# Side-chain changes in a minibinder directed at VapC

Target, the tRNA(fMet)-specific endonuclease VapC from Candidatus Venteria ishoeyi: MKYMLDTNTCIYLMKGKPACVREKMLSLHGQEFFLSSIVISELWFGVFKSQQVDKNILILKCFIEPFTELTYGDAANQVYGNIRAKLQKMGTPIGSLDMLIAAHALAESACLVSNNTKEFSRVEGLVLENWIV

Starting binder, 74 residues: QRPRYRDQVEMALNYAADNPGIDFEEVAREIYRMLEEFREFFRRLGDERMARDVERAMEVVRRKAEEQERRRRQ

This is the structural model for those sequences.
Amino acid sequence: MKYMLDTNTCIYLMKGKPACVREKMLSLHGQEFFLSSIVISELWFGVFKSQQVDKNILILKCFIEPFTELTYGDAANQVYGNIRAKLQKMGTPIGSLDMLIAAHALAESACLVSNNTKEFSRVEGLVLENWIV
Amino acid sequence: QRPRYRDQVEMALNYAADNPGIDFEEVAREIYRMLEEFREFFRRLGDERMARDVERAMEVVRRKAEEQERRRRQ
Repeated sequence: MKYMLDTNTCIYLMKGKPACVREKMLSLHGQEFFLSSIVISELWFGVFKSQQVDKNILILKCFIEPFTELTYGDAANQVYGNIRAKLQKMGTPIGSLDMLIAAHALAESACLVSNNTKEFSRVEGLVLENWIV
Repeated sequence: QRPRYRDQVEMALNYAADNPGIDFEEVAREIYRMLEEFREFFRRLGDERMARDVERAMEVVRRKAEEQERRRRQ
């Protein structure tokens, strides 16, 4: 199973809390973990808006280094168009960046890890896990 | 992953050591904690190359922390 981590899950792992996120990730043997280029962009935004920019630049670089980045590409473009149109018809919008992340996870046939299950559950066909207990 | 993780960690700690606005010990502690988790992760994944690179990065953190401690005591 491919796992893609959302922005908040990455933040939990970088901070080491809550411990349940770290423990869950470590319990998943033989699984592949990926970061969307969209999520990496959001993590950089978090760094530059933070109170400790210079420190957090160093931390983020060390955090992302061992992960494989998946570039948001044409397959995700098409999935995004489809899910946005469906959600608009249903009148159940989700955040714009969350929609890009969901489309990327769908296009990669990946399980999205997020605690924002209310919004992401609106996306048809998205495999979703919440590691917050 | 062609780049060595230890090189990224060493660059980060050198920058922290040379920048008085950064709490070196805080950066070193946070990086070391992440490295401990990544070491376990890559061992369970069976990625020997990454596991070794993480272990080398942990050695770098210990060495840089000892060097910084000596500088501050002088």

The site on the target comprised a helical stretch from Asp54 to Glu65, the adjoining Pro66 and Phe67, and a neighbouring surface that included Met14, Arg22, Leu26 and His29. The binder met it mainly through its first two helices. All structures and binding outcomes were computed, not measured. Each variant was made from, and compared with, the best design so far (the incumbent), and every mutation was in the binder.

## 1. F38D

Phe38, in helix 2, lay against target Phe63, Pro66 and Phe67. In this model, F38D appeared to leave the binder far worse at binding the target. Asp38 reached only Pro66, and binder Tyr5 lost its hold on target Cys62. A short, charged side chain probably could not replace a ring on this hydrophobic patch.

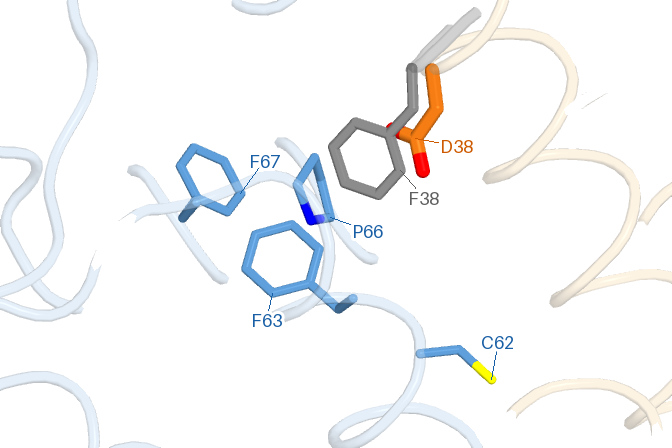
F38D beside target Phe63, Pro66 and Phe67, with the old side chain gray, the new one orange and target residues blue. Each close-up shows one of several predicted models, with close polar atoms joined by dashes; the text follows the consensus of the predictions, so the two can differ.

## 2. F38Y/E40D/F42Q

Alongside Phe38 in helix 2, Glu40 touched target Leu26 and Phe42 touched target Pro66. With F38Y/E40D/F42Q, the binder was predicted to bind much less tightly. Tyr38 kept only Pro66, while Asp40 and Gln42 made no lasting contact. Added polarity on the hydrophobic face was a plausible cause, although the tyrosine hydroxyl was not tested alone.

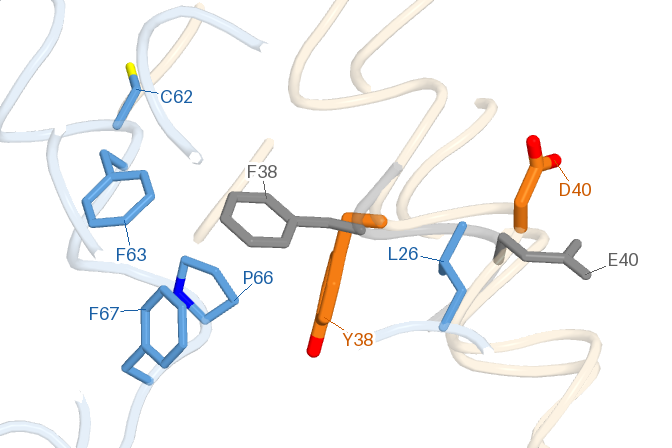
F38Y and E40D with target Leu26, Phe63, Pro66 and Phe67.

## 3. F38H

This mutation exchanged the phenyl ring facing target Phe63, Pro66 and Phe67 for an imidazole. After F38H, predicted affinity fell sharply. No reliable bound arrangement emerged. Together with the earlier replacements, this suggested that the patch needed a nonpolar side chain and that a ring alone was insufficient.

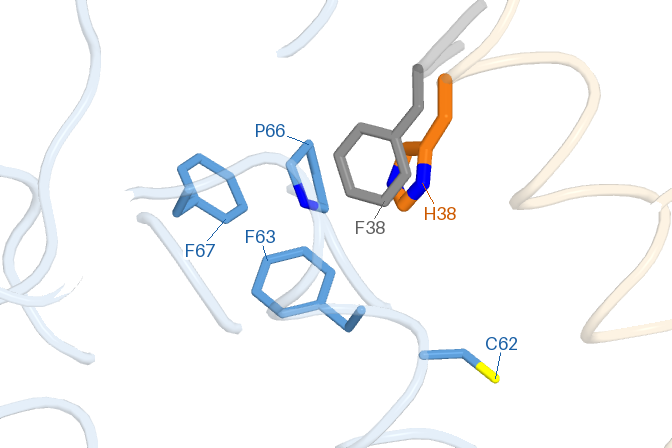
F38H with target Phe63, Pro66 and Phe67.

## 4. E37D

Glu37, in helix 2, rested against target Arg22 and formed a salt bridge with it. In this model, E37D appeared to make the binder better at binding the target. Asp37 kept both interactions, so the contacts did not explain the gain, though a shorter side chain may pay less entropy to hold the same bridge. The variant became the incumbent.

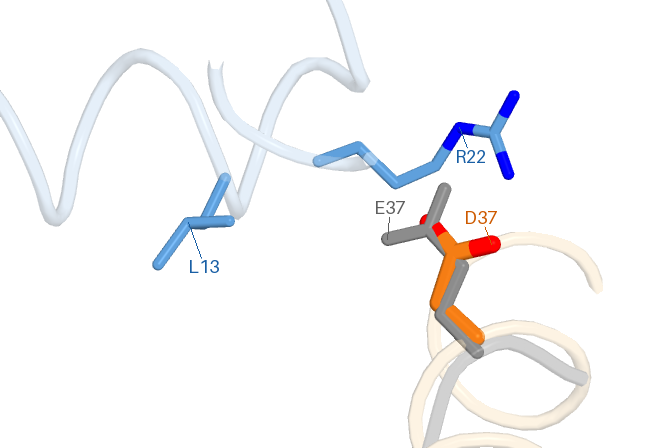
E37D with target Leu13 and Arg22.

## 5. Y5D/M34L/R44N

Tyr5, in helix 1, hydrogen-bonded to the backbone of target Cys62 and packed against Cys62, Glu65 and Pro66. In helix 2, Met34 touched target Met14, Cys62 and Phe63, and Arg44 engaged target Leu26 and His29. With these mutations, the modelled binder bound far less tightly. Leu34 and Asn44 preserved some contacts, but Asp5 lost those of the tyrosine and brought a negative charge near Glu65. That loss and repulsion may have contributed.

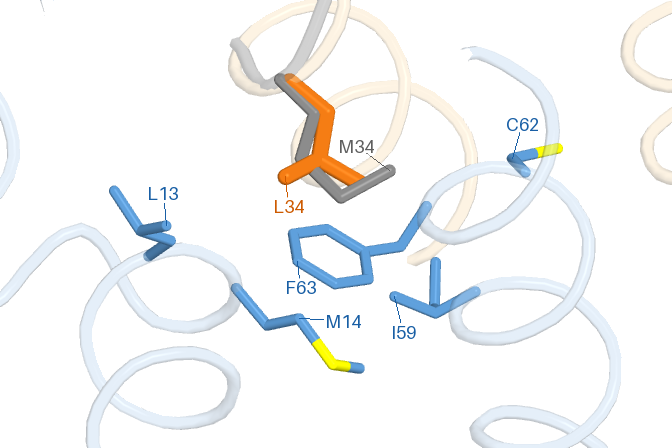
M34L with target Met14, Ile59, Cys62 and Phe63.

## 6. E66A

The binder's Glu66, in helix 3, had no persistent contact with the target. With E66A, affinity was expected to stay about the same. Ala66 made no contact either, consistent with a position outside the interface. The mutation was not retained.

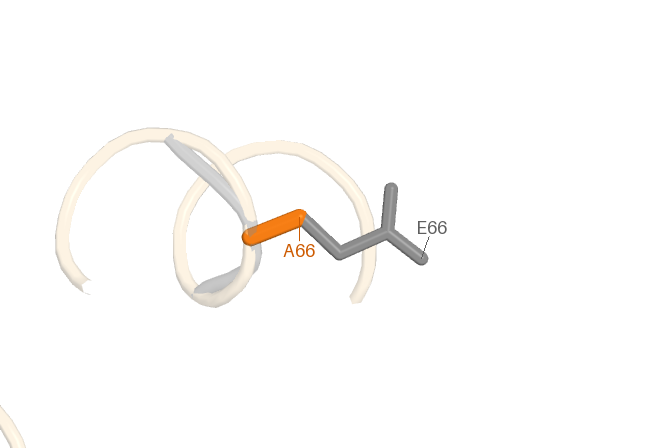
E66A, with no target residue near enough to be drawn.

## 7. R2K/Y5Q/M34A

Arg2, in the N-terminal loop, formed a salt bridge and a backbone hydrogen bond with target Glu65. Tyr5 and Met34 both lay against target Cys62. In this model, R2K/Y5Q/M34A left the binder much poorer at binding. Lys2 kept only the bridge, Gln5 merely grazed the target, and Ala34 touched only target Ile59. Removing two large side chains probably left the interface underpacked.

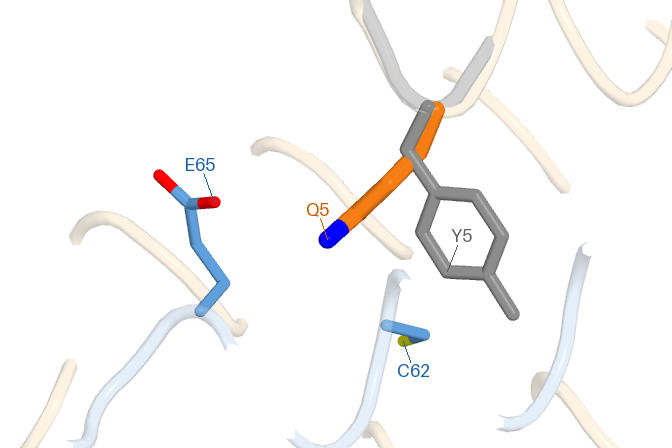
Y5Q with target Cys62 and Glu65, the old binder laid onto the new pose.

## 8. P3I/E26N/R33Y

Pro3, in the N-terminal loop, brushed target Glu65. In helix 2, Glu26 formed a salt bridge with target Lys55, and Arg33 hydrogen-bonded to the backbone of target Leu13 and Met14. With P3I/E26N/R33Y, the binder was predicted to bind far more weakly. Ile3 remained marginal, Asn26 offered Lys55 only a hydrogen bond, and Tyr33 found no stable partner. Either weakened polar anchor could have mattered.

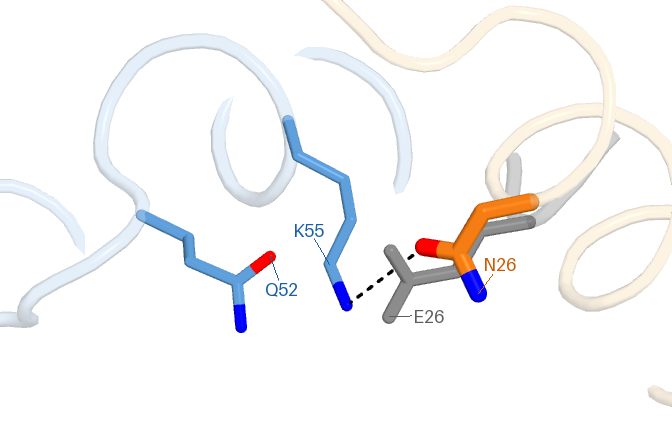
E26N with target Gln52 and Lys55.

## 9. Y5R/R33T/F42R

Tyr5 and Phe42 both packed against target Pro66, while Arg33 bonded to the target backbone at Leu13 and Met14. After Y5R/R33T/F42R, computed affinity dropped steeply. The complex could not be modelled with confidence. Two charges replacing rings around Pro66, and a threonine probably too short to reach the backbone, were all possible causes.

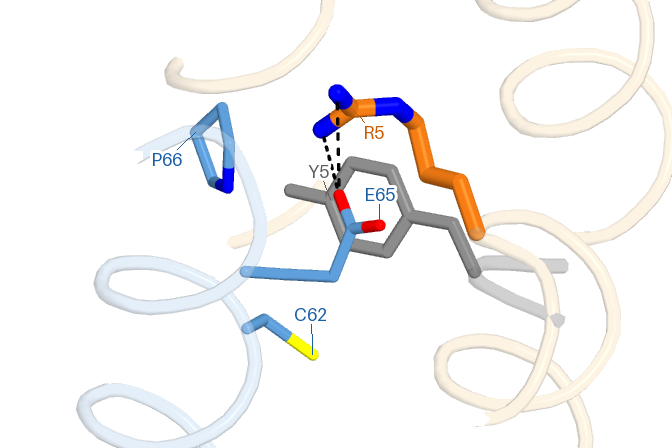
Y5R with target Cys62, Glu65 and Pro66.

## 10. Y15E/M34I/L45K

Tyr15, in helix 1, lay against target Leu58. Met34 touched target Met14, Cys62 and Phe63, and Leu45, in helix 2, touched target Gly30 and Gln31. In this model, Y15E/M34I/L45K appeared to improve binding. Glu15 still met Leu58, and Ile34 kept only Phe63. Lys45 packed against target His29 and hydrogen-bonded to the backbone of His29 and Gln31, while binder Phe41 also gained contact with His29. A lysine amine may suit the loop's carbonyls better than leucine, but no mutation was tested separately. All three were carried into the new incumbent.

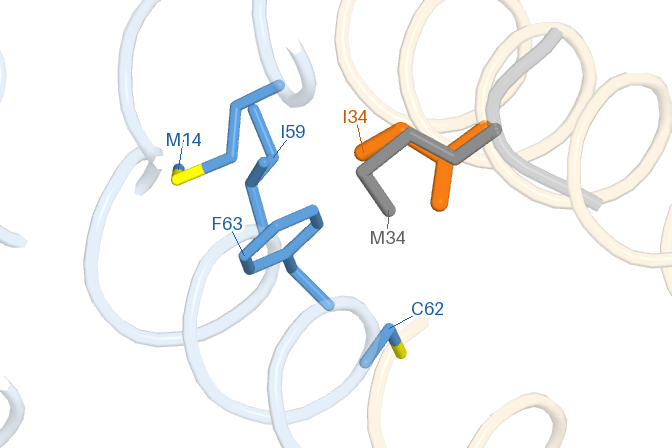
M34I with target Met14, Ile59, Cys62 and Phe63.

## 11. I31V

Ile31, in helix 2, packed against target Cys62. With I31V, the modelled binder bound about as tightly as before. Val31 maintained the contact, suggesting that the extra carbon was dispensable. The incumbent was kept.

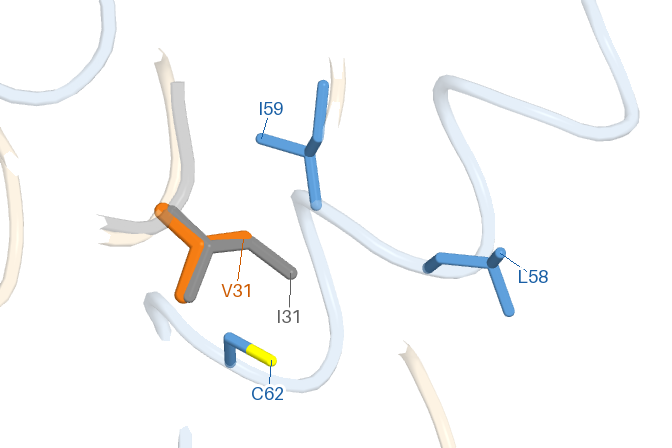
I31V with target Leu58, Ile59 and Cys62.

## 12. Q8R

Gln8, in helix 1, only skimmed target Lys61, Cys62 and Glu65. Following Q8R, predicted affinity was essentially unchanged. Arg8 packed against Lys61 and Cys62 and formed a salt bridge with Glu65, but binder Arg2 lost its own bridge to that residue. This exchange, and the nearby positive charge of Lys61, may have cancelled any gain. Q8R was not adopted.

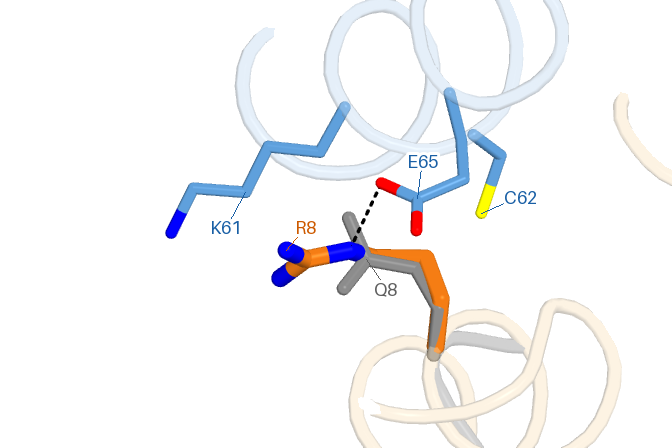
Q8R with target Lys61, Cys62 and Glu65.

## 13. A12S

Ala12, in helix 1, rested on target Leu58. In this model, A12S left the binder no better or worse at binding. Ser12 kept the contact and added a hydrogen bond to the Leu58 backbone, which perhaps only repaid the cost of desolvating its hydroxyl. The incumbent stood.

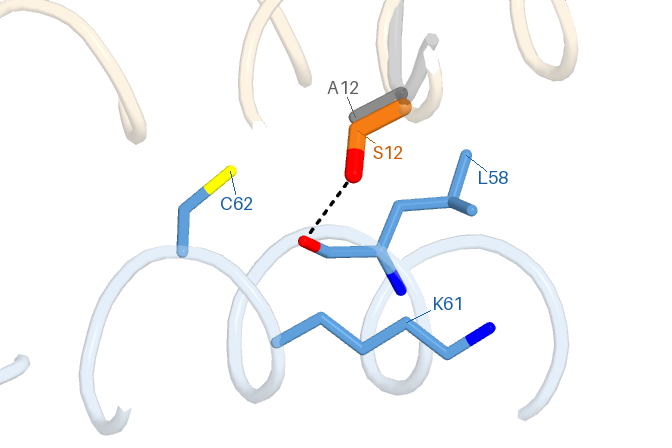
A12S with target Leu58, Lys61 and Cys62.

## 14. Q8R/A12G/V27P

Gln8 lay near target Glu65, Ala12 met target Leu58, and Val27, in helix 2, met target Lys55. With Q8R/A12G/V27P, the binder was expected to bind much less tightly. Arg8 again bridged to Glu65 and Pro27 still touched Lys55, but Gly12 scarcely reached Leu58. Because Q8R alone had been neutral, suspicion fell on glycine and proline, which both tend to destabilize helices.

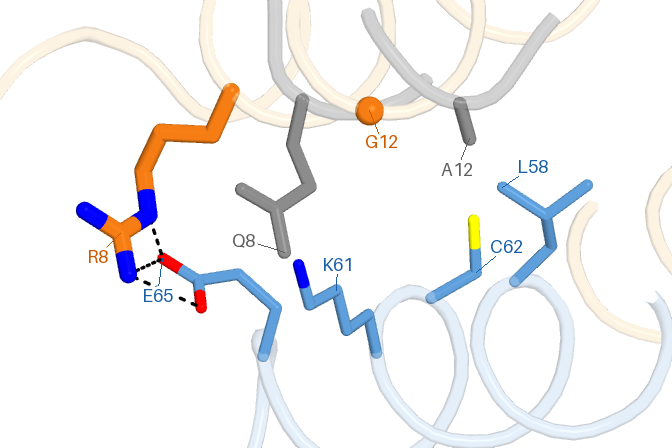
Q8R and A12G with target Leu58, Lys61, Cys62 and Glu65.

## 15. A16P/E26Q/R33A

Ala16, in helix 1, grazed target Leu58. Glu26 paired with target Lys55, and Arg33 with the target backbone at Leu13 and Met14. After A16P/E26Q/R33A, predicted affinity decreased greatly. No dependable binding pose was found. Proline may have distorted the helix, while the other mutations removed the charge and the hydrogen-bond donors of two anchors.

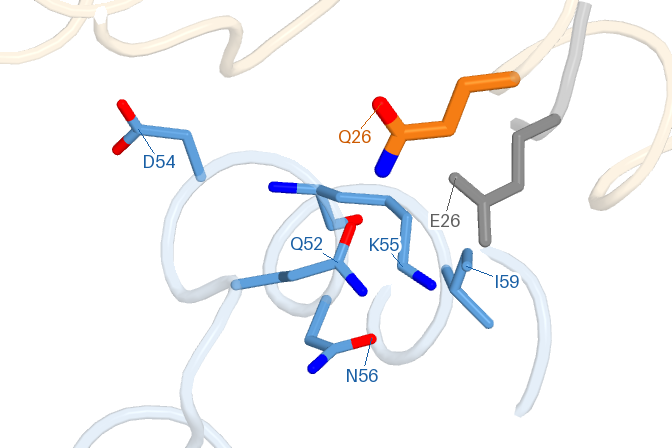
E26Q with target Asp54, Lys55 and Asn56, the variant laid onto the earlier design's pose.

## 16. V9T/N19V/I22M

Val9, in helix 1, lightly touched target Cys62. In the following loop, Asn19 brushed target Asp54 and Ile22 packed against it. In this model, V9T/N19V/I22M left the binder far worse at binding. Thr9 and Val19 remained peripheral, and Met22 extended to target Lys55 and Leu58. However, binder Tyr5 lost target Cys62 and binder Arg2 lost its bridge to target Glu65, hinting that helix 1 had shifted.

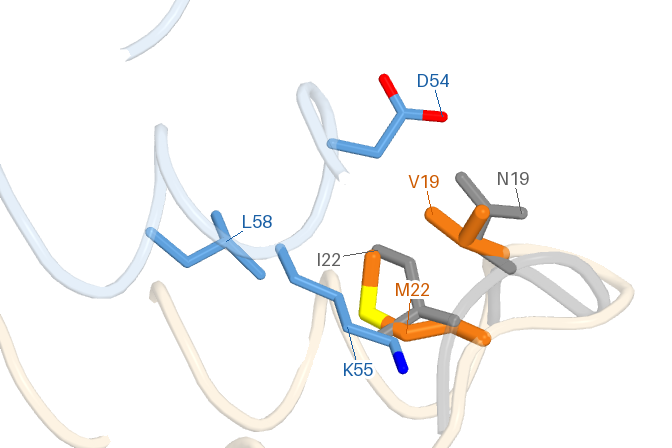
I22M and N19V with target Asp54, Lys55 and Leu58.

## 17. A16Q/E40Q/R44L

Ala16 lay at the edge of target Leu58, Glu40 met target Leu26, and Arg44 met both Leu26 and target His29. With A16Q/E40Q/R44L, the binder was predicted to bind less tightly. Gln16 packed against Leu58, Gln40 added a hydrogen bond to target Arg22, and Leu44 kept the arginine's contacts. Binder Ala12 and Glu15 both lost Leu58, however, so the larger Gln16 may have displaced existing packing.

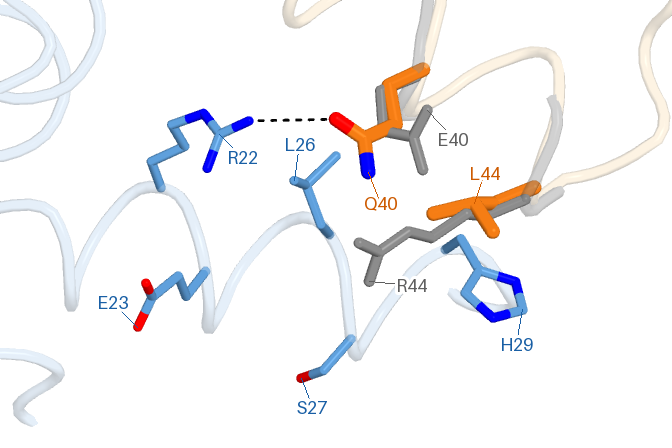
R44L and E40Q with target Arg22, Leu26 and His29.

## 18. A12E/R33F/R44Q

Ala12 sat against target Leu58, Arg33 bonded to the backbone of target Leu13 and Met14, and Arg44 lay across target Leu26 and His29. After A12E/R33F/R44Q, computed affinity was far lower. Glu12 reached additional target residues, Lys61 and Cys62, but Phe33 made no sustained contact and Gln44 kept only His29. Binder Phe41 and Lys45 both lost His29. The missing Arg33 bonds and looser packing at this loop probably outweighed the additions.

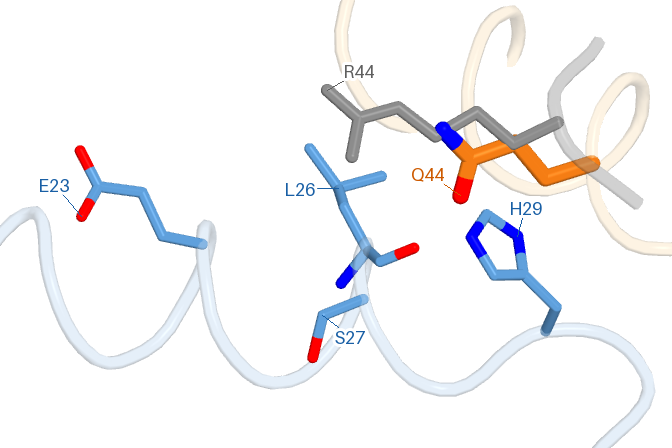
R44Q with target Leu26, Ser27 and His29.

## The best design and the target's preferences

The best design was variant 10, carrying Y15E/M34I/E37D/L45K: QRPRYRDQVEMALNEAADNPGIDFEEVAREIYRILEDFREFFRRKGDERMARDVERAMEVVRRKAEEQERRRRQ

Its interface was modelled with confidence, and it was predicted to bind far better than the starting binder.

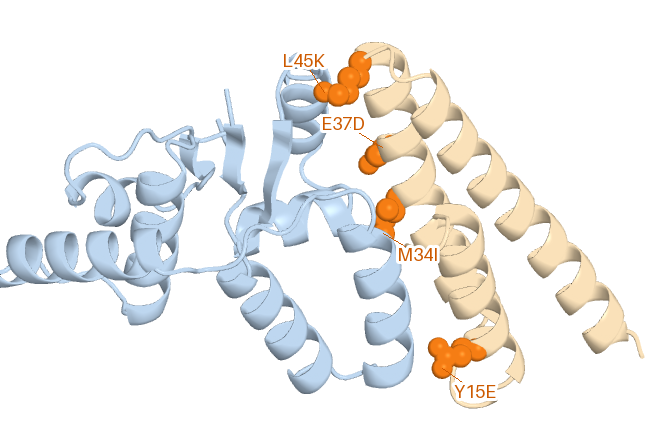
The whole final complex, with the target pale blue, the binder pale orange and side chains that differ from the start as orange spheres.

The predictions favored a hydrophobic centre, most clearly phenylalanine at binder position 38 against target Phe63, Pro66 and Phe67. Around it, binder Phe41 covered target Met25, Leu26, His29 and Phe33, binder Phe42 met Pro66, and binder Tyr5 combined ring packing with a hydrogen bond to target Cys62. Isoleucine served at position 34, isoleucine or valine at 31, and a small alanine or serine at 12.

At the rim, the favored designs placed complementary charges: binder Asp37 at target Arg22, binder Glu26 and Glu30 at target Lys55, and binder Arg2 at target Glu65. The long donor side chains of binder Arg33 and Lys45 reached the target backbone at Leu13 and Met14 and at His29 and Gln31, respectively.

The predictions argued against polar residues at position 38. Less directly, since these changes always came with others, they also disfavored replacing Tyr5, Glu26 or Arg33 and putting proline or glycine into the helices. New contacts were generally not rewarded when they came at the expense of established ones.